# A nanobody against a TusA family sulfurtransferase

The target is a sulfurtransferase TusA family protein from Thalassotalea.

Target sequence: MADFLVYDGRNDKCPLPLVTTKLLLKKLASGEKAVVHLKDPGSLADIPAWLQTQRVRICQKTNADASVTLTITKE

Starting nanobody, numbered sequentially like the target: QVQLQESGGGLVQAGGSLRLSCAASGSISRIYPMGWYRQAPGKQRELVAAIDDDGDTIYANSVKGRFTISRDNAANTVYLQMNSLKPEDTAVYYCNVIILGAGGILYNYWGQGTQVTVSS

Backbone model:
């Protein structure tokens, strides 16, 4: 049932979430998706900024507990 | 379920070399990236180097040209060759692996850490 990769980084601190996200994107083919869950303030600043430089589409949701869910589609 | 065994740390003079190894064992389906992180007292953990299962590498700028990461996929082992060591490389070095689990969920695992001390 999993048509995408999921990384739950809500308990991880900088720089692990960024490194993990970079390597995860390398595994995506065009059109594939990954879901990344983040809470660390440094990661919440760095990862979306880095994603803007990549050929991806991003949907961002801020959850009630202040964590952020990014749905990343590789173009 | 997964155990990481780090080795190769120790005390070395500036300019010297060390080689770290980290072997993963247990219930392992597929290992994506393997990597080395370090943490000096009072500092945040930082990336040193990572290598994915296709051999693509990432290095921290502070170690480029001095450190080389490699992996042996048959042995589920990652290595870090550290040359031209400097006192600022002194830290506990941690192995990290990312393993693909059921449902496409990635799990990360950390080793216990190995101390590297570089004397001036």
């Amino acid at each position: 049932m999993a048509d995408f990769l999921v990384y739950d980084g809500r308990n991880d601190k900088c720089p692990l979430p960024l490194v993990t996200t970079k390597l995860l994107l390398k595994k995506l083919a065009s059109g594939e998706k990954a879901v990344v869950h983040l809470k660390d303030p440094g990661s919440l600043a760095d990862i979306p900024a880095w994603l803007q430089t990549q050929r991806v589409r991003i949907c961002q949701k801020t959850n009630a507990d202040a964590s952020v869910t990014l749905t990343i589609t590789k173009e | 379920q997964v155990q990481l065994q780090e080795s190769g740390g120790g005390l070395v003079q500036a300019g010297g070399s060390l080689r770290l190894s980290c072997a993963a064992s247990g219930s392992i389906s597929r290992i994506y990236p393997m990597g080395w992180y370090r943490q000096a007292p009072g500092k945040q953990r930082e990336l040193v180097a990572a290598i994915d299962d296709d051999g693509d590498t990432i290095y921290a700028n502070s170690v480029k040209g001095r450190f080389t990461i490699s992996r042996d996929n048959a042995a589920n082992t990652v290595y870090l060759q550290m040359n031209s060591l400097k006192p600022e490389d002194t830290a506990v070095y941690y192995c990290n692996v990312i393993i693909l689990g059921a449902g496409g969920i990635l799990y990360n695992y950390w080793g216990q850490g190995t101390q590297v001390t570089v004397s001036s």

Every structure and outcome here is computed, and none has been measured.

## CDR3 and CDR2 along the target's strand and helix

The binder's G104, in CDR3, makes a backbone hydrogen bond with the target's V6. What does G to I at position 104 do? The calculation has no real preference. Isoleucine keeps the bond and packs on the target's F4 and V6, so extra contact alone seems insufficient.

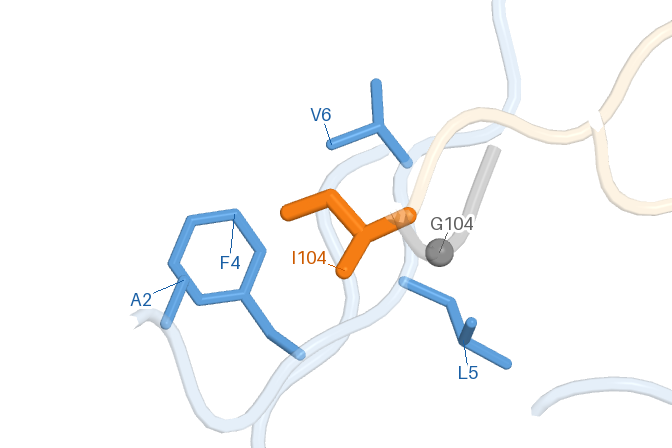
G to I at position 104 near the target's F4 and V6, with the old side chain gray, the new one orange and target residues blue. Dashes in these pictures mark polar contacts in a single prediction; the description keeps to bonds found in a majority of the models.

In CDR2, D52 only grazes the target's L23, K26 and K27. How does D to T at position 52 fare? It is neither favored nor disfavored. Threonine rests on L23, but the binder's D56 loses its salt bridge to K26, perhaps offsetting that gain.

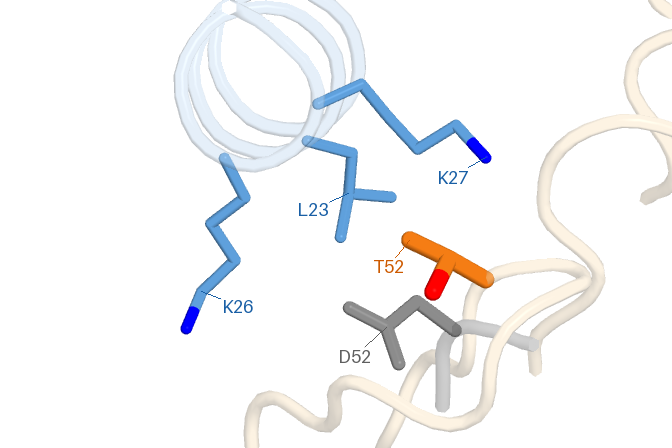
D to T at position 52, beside the target's L23, K26 and K27.

The neighboring D53 forms a salt bridge with the target's K27. What follows from D to G at position 53? The calculation disfavors this variant. It cannot place the binder reliably, which suggests that the charge pair helps anchor the loop, although glycine's flexibility could also hurt.

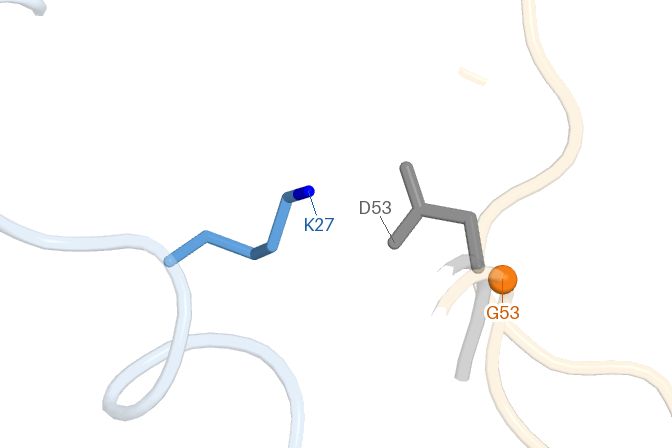
D to G at position 53, with the target's K27.

What about D to E at position 52, lengthening the acid that skims the target's helix? The prediction is essentially unchanged. Glutamate packs on L23 and forms salt bridges with K26 and K27, while the binder's D54 loses its bridge to K27. The acids may be competing for that lysine.

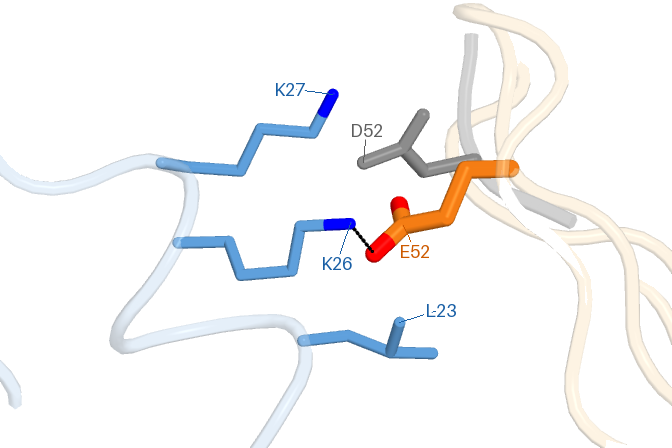
D to E at position 52, with the target's L23, K26 and K27.

The binder's L106 pairs its backbone with the target's V6 and packs on L24. How is L to Y at position 106 received? The calculation rates it about level with the start. Tyrosine gives up L24 and adds a backbone bond to the target's D8, while the binder's G104 loses its bond to V6. The strand pairing seems to be redistributed without net benefit.

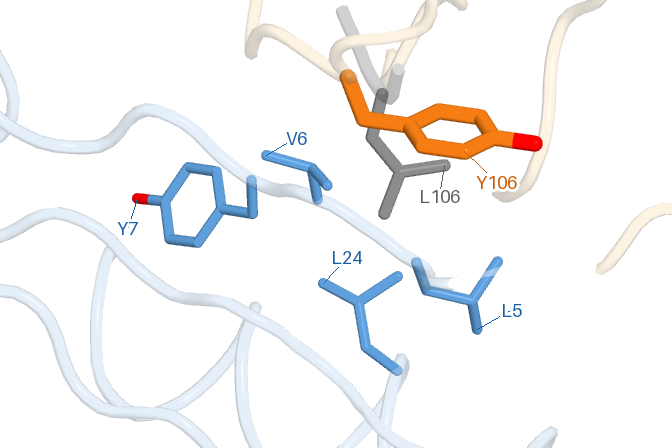
L to Y at position 106, among the target's V6, Y7 and L24.

Does G to Y at position 104, another replacement for the glycine bonded to the target's V6, matter? The calculation is indifferent. The bond persists and the ring lies against the target's D3. With glycine, isoleucine and tyrosine all comparable, the side chain here probably counts for little.

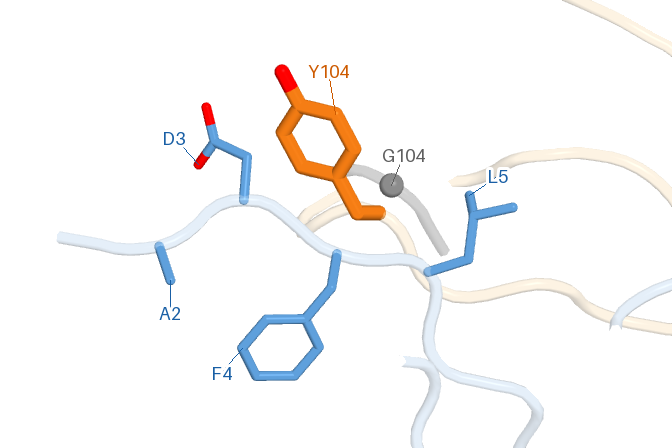
G to Y at position 104, near the target's D3 and F4.

What comes of L to I at position 106, reshaping the side chain that meets the target's L24? Neither version is favored over the other. Isoleucine retains L24 and the backbone bond to V6, and also reaches the target's Y7. The site appears to accept several hydrophobic shapes.

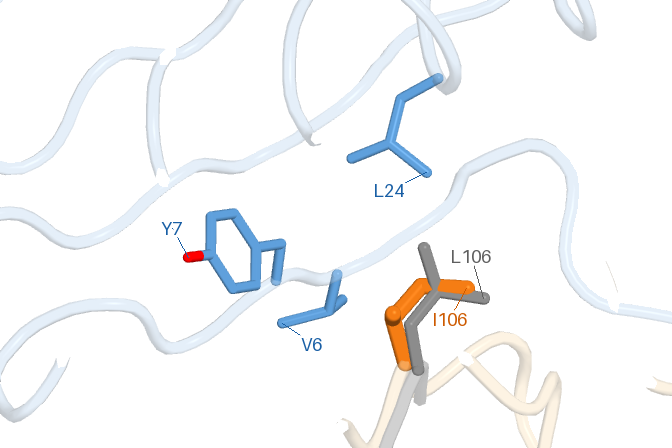
L to I at position 106, with the target's V6, Y7 and L24.

## CDR2 facing K26 and K27

The binder's D56 packs on the target's K26 and forms a salt bridge with it. What is the effect of D to G at position 56? The calculation sees little difference, so the start remains the best design so far. Glycine hardly reaches K26, and the binder's D54 also loses its bridge to K27. These charge pairs look dispensable, perhaps because water competes for them.

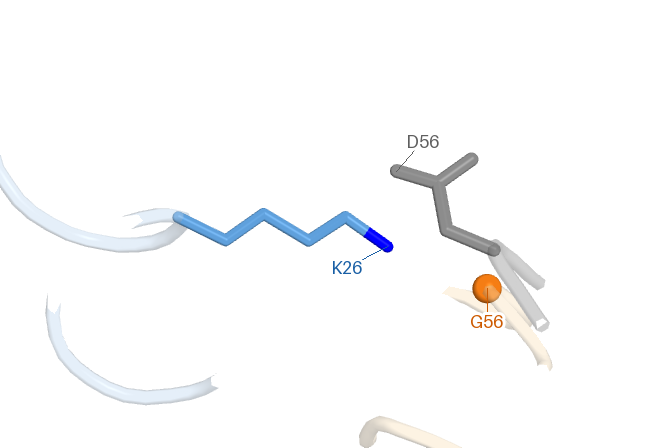
D to G at position 56, opposite the target's K26.

How does D to N at position 52 compare, putting an amide where the acid brushes the target's L23, K26 and K27? It is strongly favored by the calculation and becomes the best design so far.

Asparagine hydrogen-bonds to the backbone of L23 and packs on L23 and K27. The binder's L106 gains a backbone bond to the target's D8, although G104 loses its bond and D54 and D56 lose their salt bridges. Neutral threonine brought no benefit here, so removing charge is probably not the whole reason. The likelier cause is an amide that can donate a hydrogen bond to a backbone carbonyl, which aspartate and glutamate normally cannot.

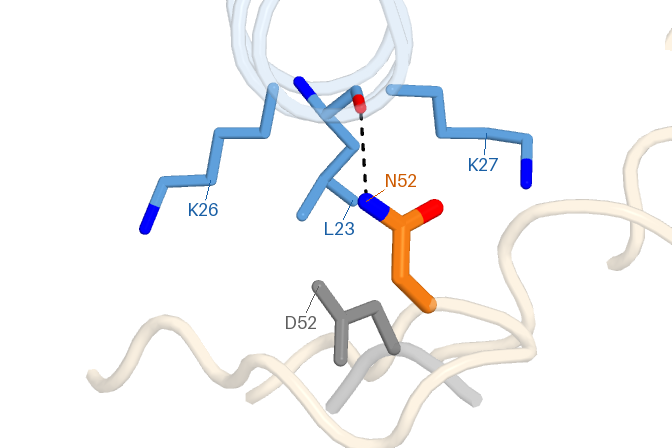
D to N at position 52, alongside the target's L23, K26 and K27.

## CDR1 against the helix

The binder's P33 packs on the target's L23. With N52 in place, what does P to N at position 33 bring? The calculation favors this mutation, and it is carried forward too. Asparagine still packs on L23, the binder's D54 regains its bridge to K27, and L106 leaves the target's L24. These contacts do not clearly explain the gain.

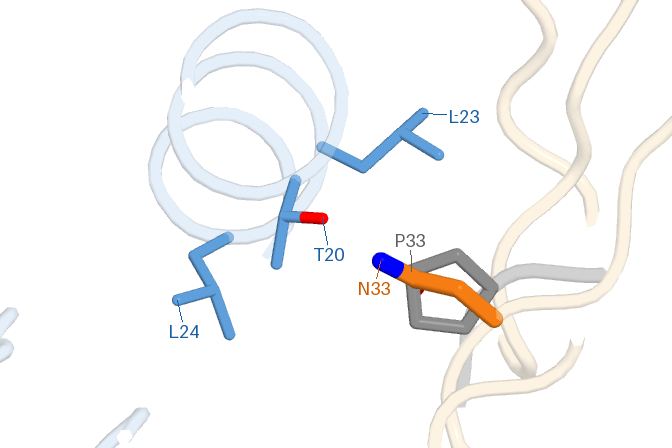
P to N at position 33, near the target's T20, L23 and L24.

The binder's R30 sits near the target's K27, and both are positively charged. Does R to P at position 30 change the picture? The variant comes out about even with the best design so far. Proline has no persistent contact with the target, so any repulsion it removes was probably mild.

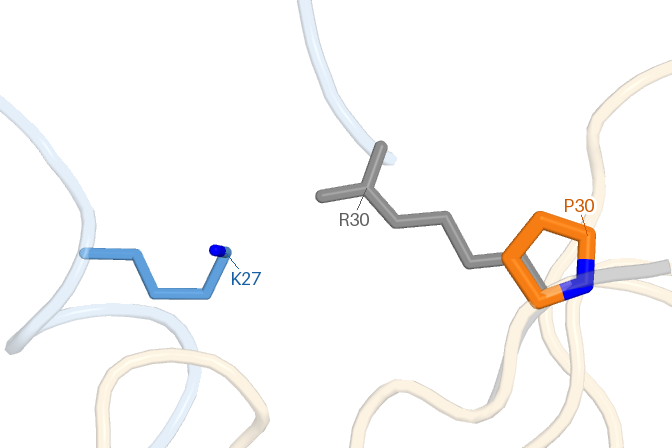
R to P at position 30, with the target's K27.

What happens with N to W at position 33, where asparagine now rests on the target's L23? This one is disfavored by the calculation. Tryptophan packs on L23, K26 and K27 and hydrogen-bonds to the L23 backbone, but the binder shifts and N52 loses its own bond there. The large ring seems to displace a useful interaction.

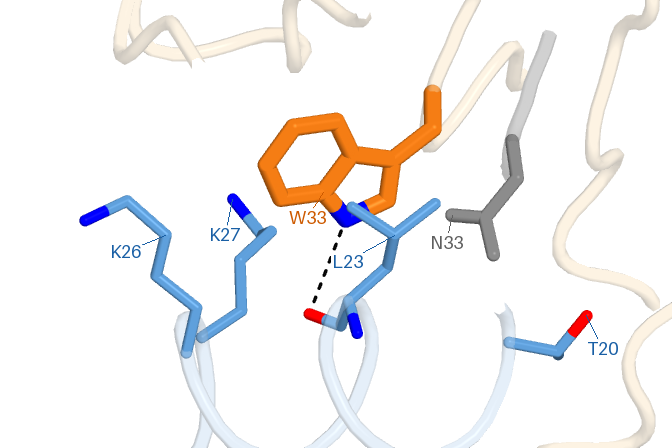
N to W at position 33, among the target's T20, L23, K26 and K27.

## The base of CDR2

The binder's A50 lies just within reach of the target's V19 and L23. How does A to L at position 50 turn out? The calculation strongly disfavors it. No dependable binding arrangement emerges, so the reason is uncertain, but there may be too little room for leucine beneath the helix.

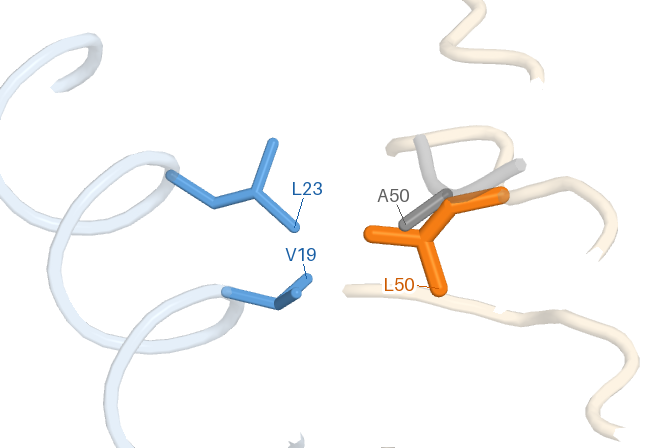
A to L at position 50, facing the target's V19 and L23.

Next door, I51 has only slight contact with the target's L23. What of I to F at position 51? The variant is disfavored. Phenylalanine comes into no fuller contact with L23, while the binder's I105 and L106 lose packing on the target's V6, and I105 also leaves D8. Position 51 usually points into a nanobody's core, so added bulk may disturb how the loops sit.

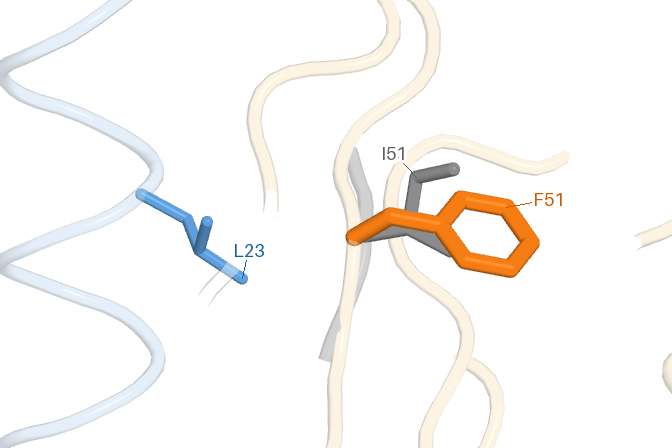
I to F at position 51, with the target's L23.

## CDR3 at D12 and CDR2 at the lysines

In the best design so far, N108 hydrogen-bonds to the target's D12 and packs on L16. What does N to S at position 108 do? The calculation favors it by a wide margin, and it joins N52 and N33. Serine keeps the D12 bond and drops the L16 contact, while the binder's framework Y37 gains packing on the target's V19. A smaller hydrogen-bond donor may let the helix settle better against the framework.

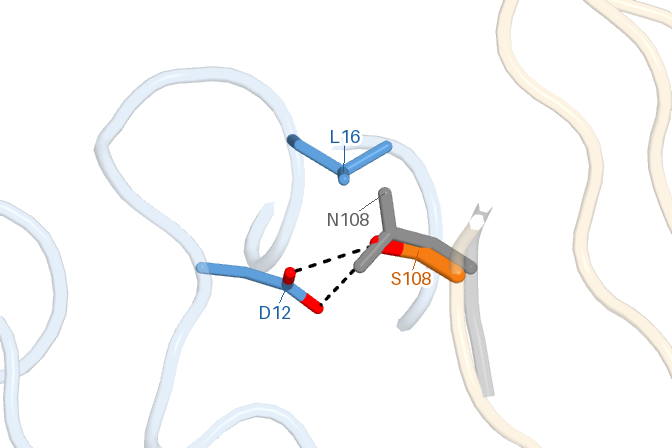
N to S at position 108, beside the target's D12 and L16.

The binder's D54 forms a salt bridge with the target's K27. Where does D to Y at position 54 leave the design? About where it was, by the calculation. Tyrosine packs on K27 instead, suggesting that contact with the lysine's hydrocarbon stem can stand in for this charge pair.

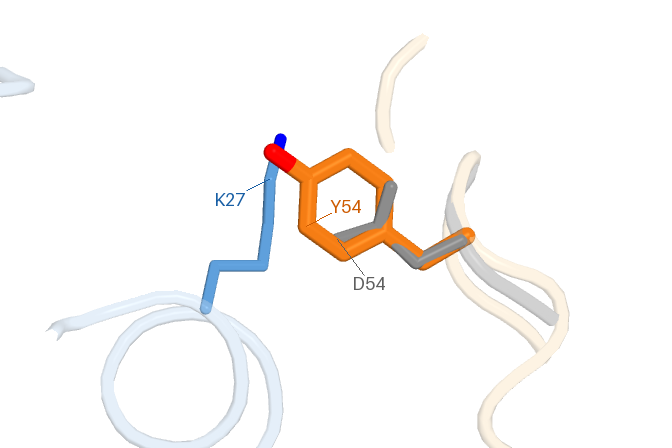
D to Y at position 54, next to the target's K27.

The binder's D56 now packs on the target's K26 without a salt bridge. How does D to E at position 56 fare? It is neither favored nor disfavored. Glutamate makes the same contact, consistent with the tolerance seen for glycine.

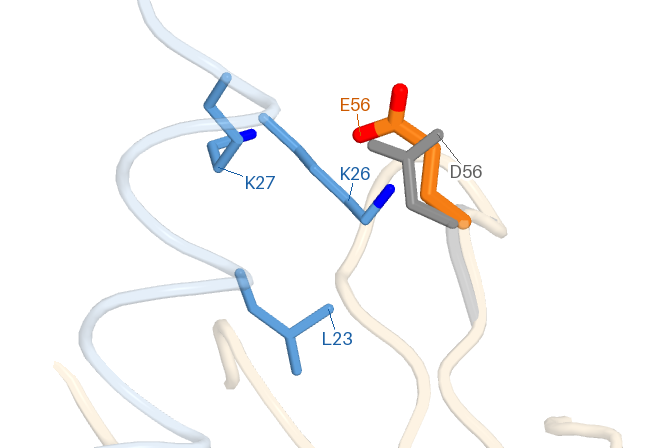
D to E at position 56, near the target's L23, K26 and K27.

## What this target wants

The best design overall carries P to N at position 33, D to N at position 52 and N to S at position 108. The calculation strongly favors it over the start and models its interface with confidence.

Final sequence: QVQLQESGGGLVQAGGSLRLSCAASGSISRIYNMGWYRQAPGKQRELVAAINDDGDTIYANSVKGRFTISRDNAANTVYLQMNSLKPEDTAVYYCNVIILGAGGILYSYWGQGTQVTVSS

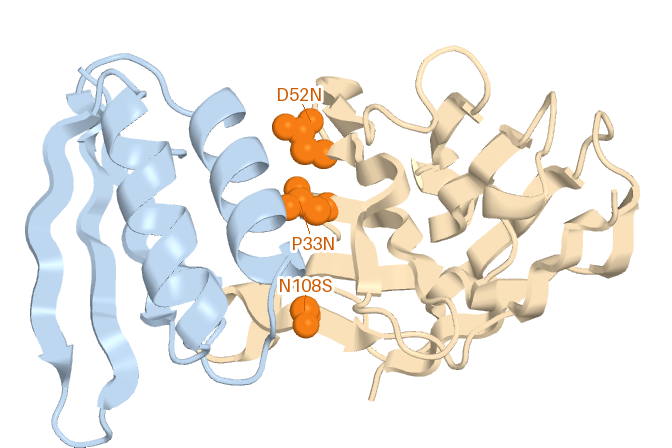
The final complex, with the target pale blue, the binder pale orange and the side chains that differ from the start as orange spheres.

The predictions favor compact polar side chains at three binder positions: asparagine at 52 bonding to the target's L23 backbone, asparagine at 33 packing on L23, and serine at 108 bonding to D12. They also favor keeping the binder's D53 paired with K27, whereas the acids at 54 and 56 are individually replaceable.

In the model, the binder's Y37, L47, N96 and W110 together cover the target's P15, L16 and V19, though none was varied. CDR3 pairs with the target's V6 and D8 through the backbone at position 106, where leucine, isoleucine and tyrosine fared alike.

The predictions argue against glycine at binder position 53 and against added bulk beside the target's L23: tryptophan at 33, phenylalanine at 51 and especially leucine at 50.